# Designing a minibinder for PaaJ

The target is the phenylacetate-CoA oxygenase subunit PaaJ from Actinomycetota, or possibly one domain of it.

Target sequence: MGPRCIRRSGNQQMRSAQMLKAVRDAVAKVTDPEYPEVTIEQLGILERVFSSGESICIDLVPTRSGCPALEIIRTDVLAAAKDVGATSVSVKFCSDPVWTPDRITEDARHILAREFFVVIRNVDGSSKCPMCENSELENRSDVGSTPCRSVSWCAECRNPIEVIRR

Starting binder: RYYLHYRIRGERYQAEVDESEVKLGGTVTFTDEDGNPREAHVKVVEDDEDAPFVAILTFRDANGRRIIADISRDENWR

Folding the sequences together gives this model.
């Protein structure tokens, strides 16, 4: 009997747990359509993956992105789950928790800064150039590519930078 | 002559653009890194001839990435 003493529903439960893990792993790798170098897990969009009845449920936390980007993420999450064999999948954007930039992981912040010149304003209100760490960025607009961002200029590197407001 | 400068995944790109298109809130057309026409949206215009840039713009690249760019009078990157 060894490690198989847990019987009758053990194989089904392990297969269900294996499916849940496979779905979680697959959807965690879904990338953001606006920043394909980072994942929805790194951006704090993936909240939980769980079973409810016969369905696999995936809760997402919407960022401040526009509806088209969020719909691409929903579609890609659904596709990723189905690609690993899930047959009944529900993907939902939750209103709780409310997304904030603090949910972005440190490695994703590094990628956003270095690859896209997007930085998050520090708690003290400061921002640093992603290329040279100049802390005296010149604010040039309170509206960037979205109303939730401002545009700054680094005189040292001669580069424009988007700053995400908290 | 006005030159649009931008980066995608660390690589530097540039394109010549028409000075007459550079208006706050307007769009500037350019040929992107793959040779395709693209539009950038003007977010900042600097009137001072001594300024380090003429304009700051944003656009979506071929993959939908959000890209920030600037226009200067210098063809080469600084």
């Amino acid at each position: 009997m060894g490690p198989r003493c847990i019987r009758r529903s053990g194989n089904q439960q392990m297969r269900s747990a294996q499916m849940l893990k496979a779905v979680r792993d697959a959807v965690a790798k879904v990338t953001d359509p606006e920043y394909p170098e980072v994942t929805i897990e790194q951006l704090g969009i993936l909240e939980r993956v769980f079973s409810s009845g016969e369905s696999i449920c995936i809760d997402l936390v919407p960022t401040r992105s526009g509806c088209p980007a969020l719909e691409i993420i929903r579609t890609d999450v659904l596709a990723a789950a189905k690609d690993v064999g899930a047959t009944s999948v529900s993907v939902k954007f939750c209103s709780d928790p409310v997304w904030t930039p603090d949910r972005i992981t440190e490695d994703a912040r590094h990628i956003l800064a270095r690859e896209f010149f997007v930085v998050i304003r520090n708690v003290d209100g400061s921002s640093k150039c992603p290329m040279c760490e100049n802390s005296e960025l010149e604010n040039r607009s309170d509206v960037g590519s979205t109303p939730c961002r401002s545009v700054s200029w680094c005189a040292e590197c001669r580069n424009p930078i988007e700053v995400i407001r908290r | 002559r006005y030159y649009l400068h931008y980066r995608i995944r660390g690589e530097r790109y540039q394109a010549e653009v028409d000075e007459s298109e550079v208006k706050l809130g307007g769009t500037v057309t350019f040929t992107d890194e793959d040779g395709n026409p693209r539009e950038a949206h003007v977010k900042v215009v600097e009137d001072d001839e001594d300024a380090p840039f003429v304009a700051i713009l944003t656009f979506r690249d071929a993959n939908g990435r959000r890209i920030i760019a600037d226009i200067s009078r210098d063809e080469n990157w600084r």

All structures and effects on binding below are a prediction model's presumably sensible guesses, not measurements.

## Side chains facing the target's Glu37 and Trp153

What happens when R65Y puts a tyrosine on the binder's sixth strand?

Prediction: The mutant ranks far worse than the starting design. Arg65 rests against the target's Pro36 and Phe116 and forms a salt bridge with its Glu37. With tyrosine, the binder cannot be placed reliably, so the new contacts are unknown.

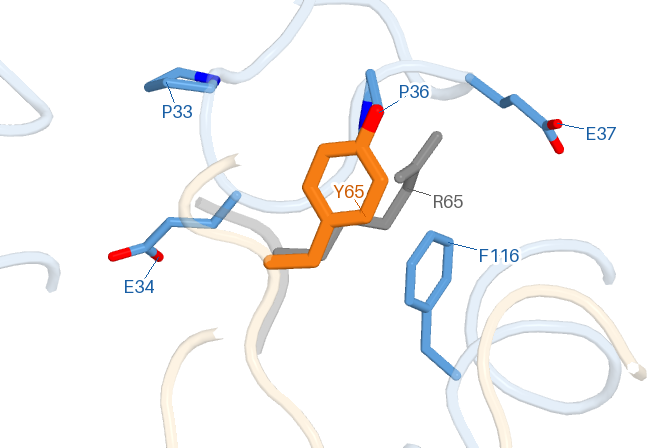
R65Y near the target's Pro36, Glu37 and Phe116, with the old side chain gray, the new one orange and target residues blue. In every panel, a dashed line is a polar contact in that particular model; only those that persist from model to model count as bonds in the text.

How does D70F, farther along that strand, fare?

Prediction: It is expected to help greatly and becomes the running best. Both side chains lie against the target's Trp153 and Pro160, whose nonpolar rings probably suit phenylalanine better than a charged aspartate. Elsewhere, binder Pro52 gains a backbone hydrogen bond to target Arg158, while binder Lys43 loses its hydrogen bond to target Gly144.

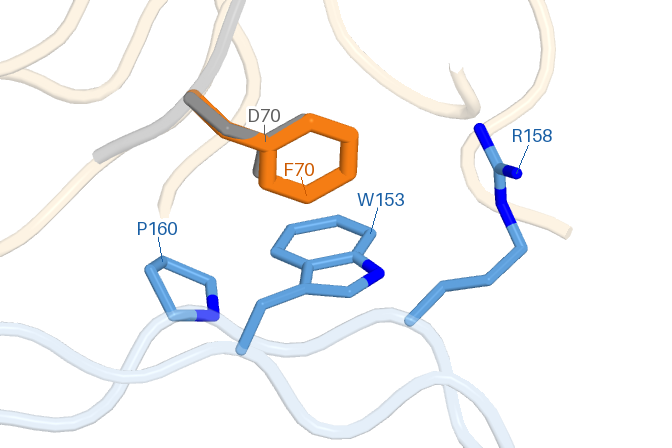
D70F beside the target's Trp153, Arg158 and Pro160.

With Phe70 carried forward, what does F53L do in a binder loop?

Prediction: The substitution is predicted to be tolerated, without gain, so Phe53 stays. Phenylalanine touches the target's Arg140 and Trp153, whereas leucine reaches only Trp153. Binder Ile56 picks up contact with that arginine, which may compensate.

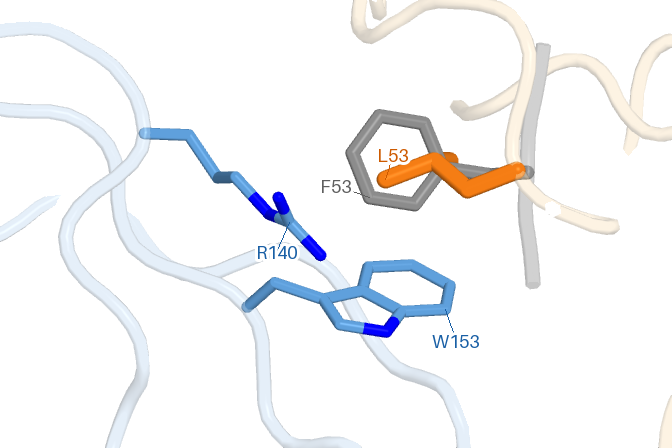
F53L beside the target's Arg140 and Trp153.

What if R65K exchanges one positive side chain for another?

Prediction: This mutant ranks worse than the running best. Lysine keeps arginine's contacts with the target's Pro36, Phe116 and Glu37, and even adds a salt bridge to its Glu115, so the local contacts do not explain the drop. Lost packing elsewhere, including binder Arg66 against target Ser145, may contribute.

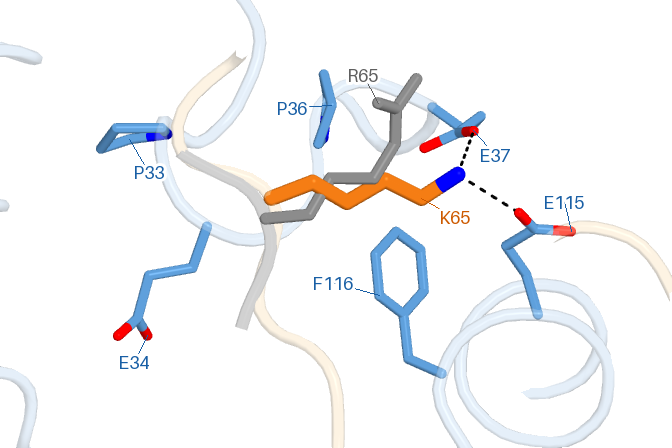
R65K among the target's Pro36, Glu37, Glu115 and Phe116.

## Around the target's Phe117 and Ser145

What follows from R7F, on the binder's first strand?

Prediction: It is predicted to be very damaging. Phenylalanine touches target Phe117, as arginine does, and also reaches target Asn159. However, the binder's Lys43, Val44 and Arg66 lose their packing against the target's Gly144, Arg140 and Tyr35, respectively, suggesting a disturbance of the wider fit.

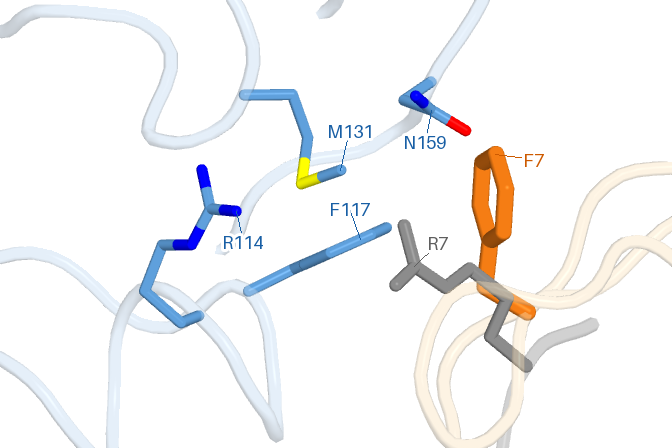
R7F near the target's Phe117, Met131 and Asn159.

How does the binder's sixth strand take R66W?

Prediction: The mutant ranks about level with the running best and is not kept. Arg66 holds target Glu34 through a salt bridge and a hydrogen bond between backbones, and lies against target Glu34, Tyr35 and Ser145. Tryptophan retains only the Ser145 contact. Its bulk, or the restored hydrogen bond from binder Lys43 to target Gly144, may offset the losses.

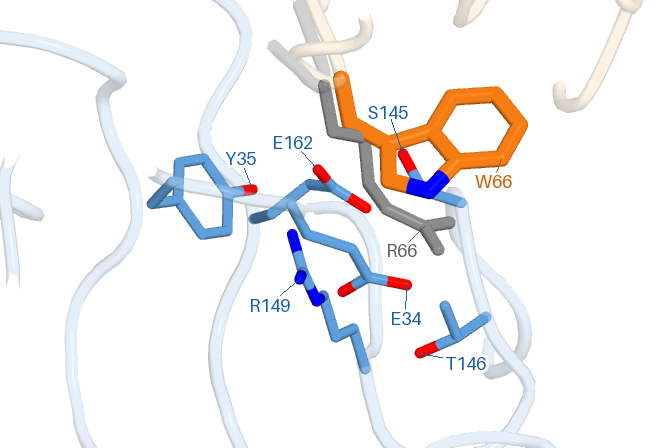
R66W among the target's Glu34, Tyr35 and Ser145.

And R66S, with a small side chain at the same position?

Prediction: Serine is expected to hurt. It preserves the backbone bond and the packing against target Glu34 and Tyr35, but loses the salt bridge and the contact with target Ser145. Since tryptophan manages without that bridge, size or reach seems the likelier need.

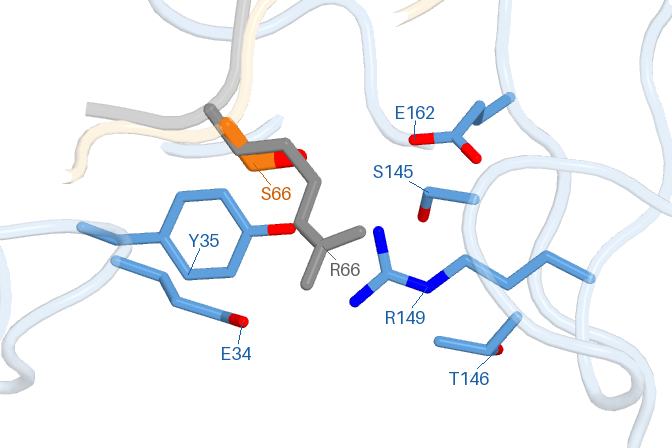
R66S among the target's Glu34, Tyr35 and Ser145.

## An outlying loop, charged pairs and the sixth strand

Does V22I, in a binder loop, change anything?

Prediction: It is predicted to be neutral, and Val22 stays. Neither residue makes lasting contact with the target, so the added carbon probably has nothing to engage.

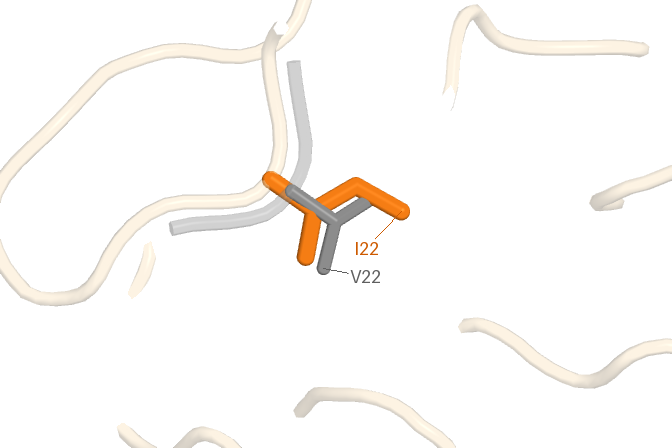
V22I, with no target residue near enough to show.

What does reversing a charge with E46K do on the binder's fourth strand?

Prediction: The reversal is expected to hurt badly. Glu46 forms a salt bridge with target Arg140, and the mutant yields no dependable arrangement of the complex. Repulsion between lysine and that arginine is a plausible cause.

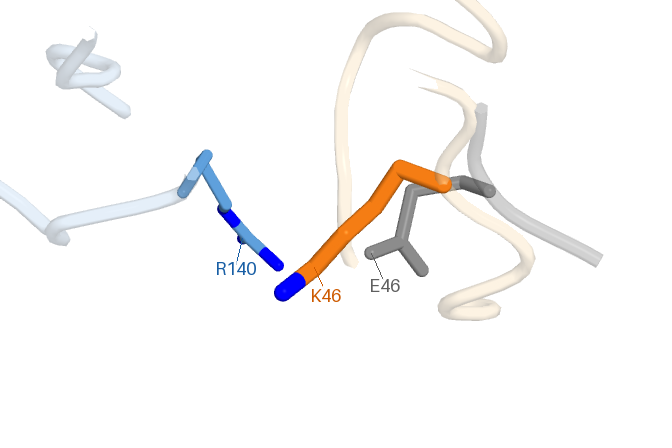
E46K, overlaid on the earlier design's pose, beside the target's Arg140.

What about R60F, on the binder's fifth strand?

Prediction: The ranking is essentially unchanged, and Arg60 remains. Arginine forms a salt bridge with target Glu34 and a hydrogen bond to the backbone of target Pro33. Phenylalanine keeps only the packing against Glu34, so those polar links appear dispensable.

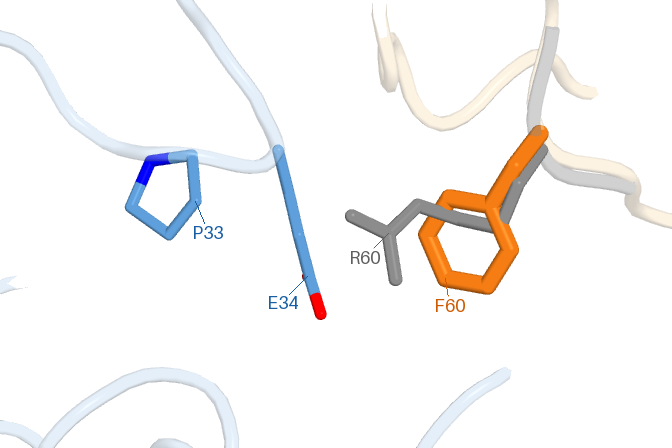
R60F beside the target's Pro33 and Glu34.

Does it matter if A69G removes a methyl group from the binder's sixth strand?

Prediction: Glycine is predicted to be tolerated, but is not adopted. Both residues merely graze target Pro160, so the methyl probably adds little to the interface.

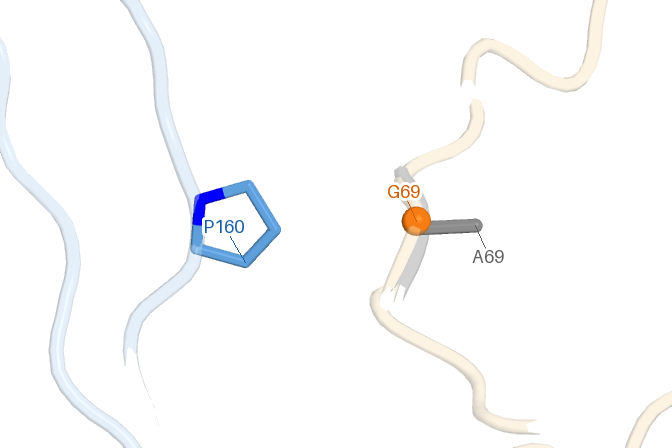
A69G near the target's Pro160.

## Back to the surfaces at Glu37, Pro160 and Phe117 of the target

How does R65Y fare now that the binder carries Phe70?

Prediction: Again it ranks far worse. This time tyrosine can be seen against the target's Pro36 and Phe116, without the salt bridge to its Glu37. Binder Arg66 also loses packing against target Glu34 and Tyr35. Together with the lysine result, this suggests that both arginine's charge and its shape matter.

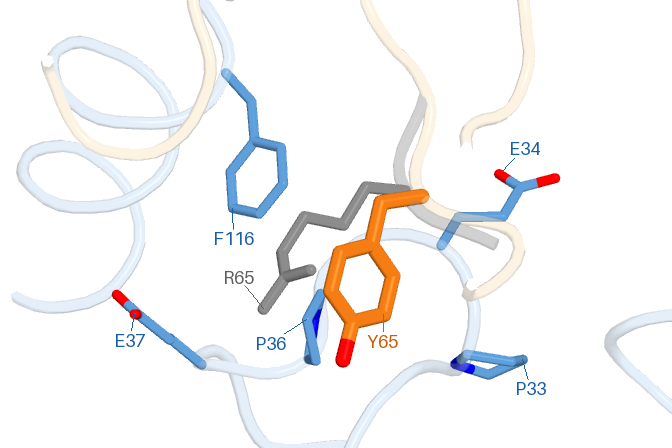
R65Y among the target's Glu34, Pro36, Glu37 and Phe116.

What happens when F70I replaces the binder's ring with a branched chain?

Prediction: No real change is expected. Isoleucine stays against target Pro160 but loses target Trp153, while binder Lys43 regains its hydrogen bond to target Gly144. Phe70 is retained.

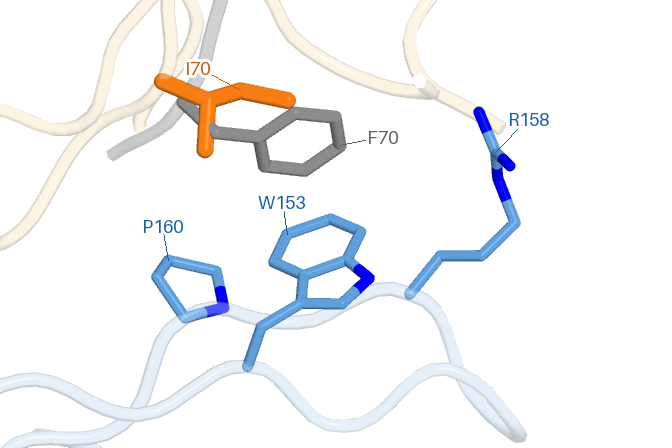
F70I beside the target's Trp153, Arg158 and Pro160.

And what does F70L do?

Prediction: Leucine, too, is predicted to be tolerated, leaving the running best unchanged. It likewise keeps target Pro160 and gives up target Trp153. The advantage over aspartate therefore seems to come from nonpolar character, with no need for a ring.

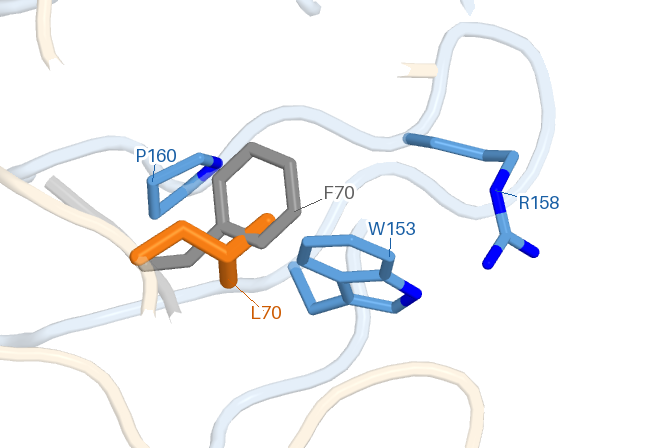
F70L beside the target's Trp153, Arg158 and Pro160.

How does R7Y, a ring bearing a hydroxyl, suit the binder's first strand?

Prediction: The mutant ranks worse. Tyrosine maintains the contact with target Phe117, while binder Pro52 loses its hydrogen bond to target Arg158. The tolerated F53L also loses that bond, so the contacts leave the preference for arginine unexplained.

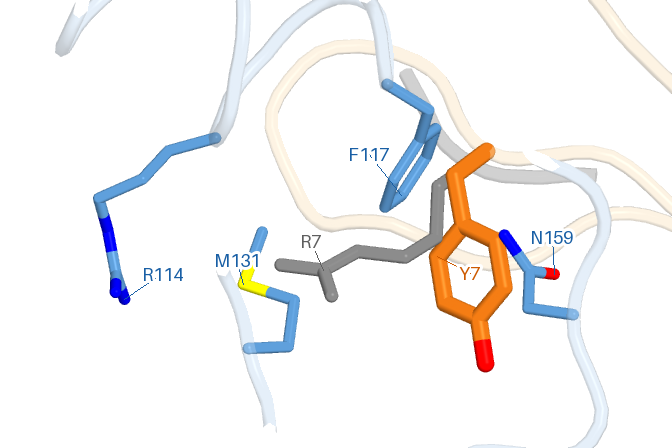
R7Y near the target's Phe117, Met131 and Asn159.

## Along the target's Arg140 to Trp153 stretch

What comes of F53V in the binder loop?

Prediction: Valine is predicted to be strongly damaging. It touches target Trp153 and loses target Arg140, just as leucine does, so these contacts cannot account for the difference. Perhaps valine is too short, or its branching next to the backbone suits the loop poorly.

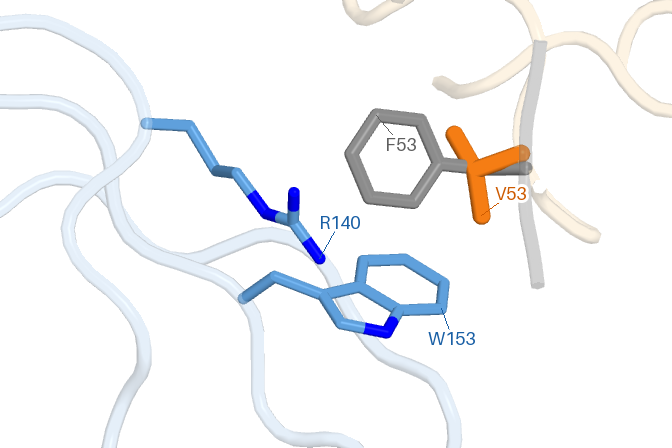
F53V beside the target's Arg140 and Trp153.

What does K43L do on the binder's fourth strand?

Prediction: It is predicted to be advantageous and becomes the running best. Lysine touches only target Gly144, whereas leucine also meets target Val151. Trading a charge for a nonpolar side chain next to that valine probably improves the packing.

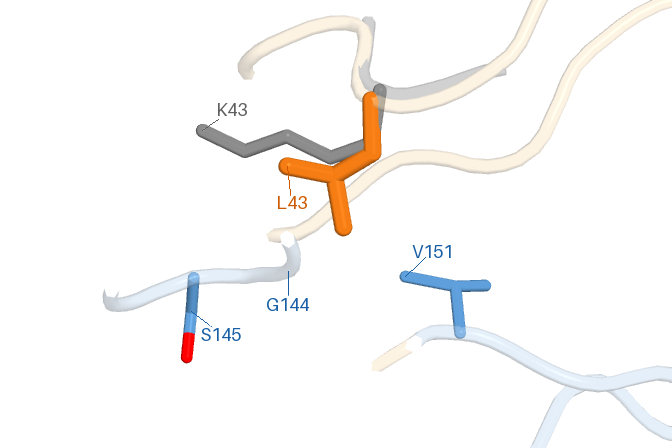
K43L near the target's Gly144, Ser145 and Val151.

## What PaaJ wants from a binder

The best design overall carries D70F and K43L, and ranks far better than the start.

Final binder: RYYLHYRIRGERYQAEVDESEVKLGGTVTFTDEDGNPREAHVLVVEDDEDAPFVAILTFRDANGRRIIAFISRDENWR

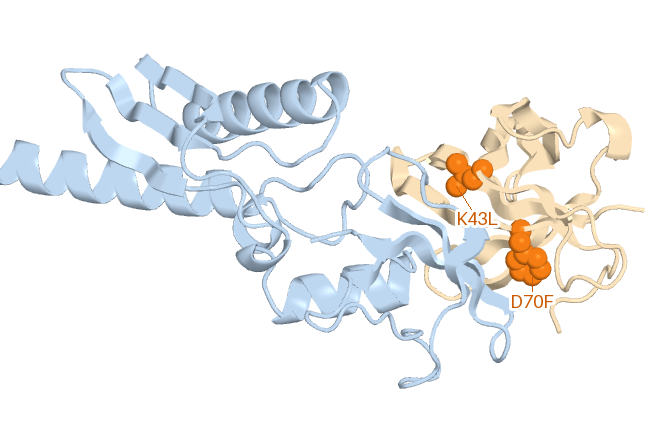
The final complex, with the target pale blue, the binder pale orange and the substituted Leu43 and Phe70 as orange spheres.

The predictions favor nonpolar side chains over the target's Val151, Trp153 and Pro160. On the binder, that means leucine at 43, phenylalanine or leucine at 53, and phenylalanine, isoleucine or leucine at 70. Binder Ile56 and Ile68 also cover this patch, though neither is tested.

Around it, the predictions favor binder Glu46 opposite target Arg140, binder Arg65 opposite target Glu37, and binder Arg7 against target Phe117. Binder position 66 seems to need a large residue that reaches target Ser145. Salt bridges are not equally valuable: either of those from binder Arg60 and Arg66 to target Glu34 can be given up on its own at no clear predicted cost.

The binder choices to avoid, as modelled, are aspartate at 70, lysine at 46, tyrosine or lysine at 65, phenylalanine or tyrosine at 7, valine at 53 and serine at 66.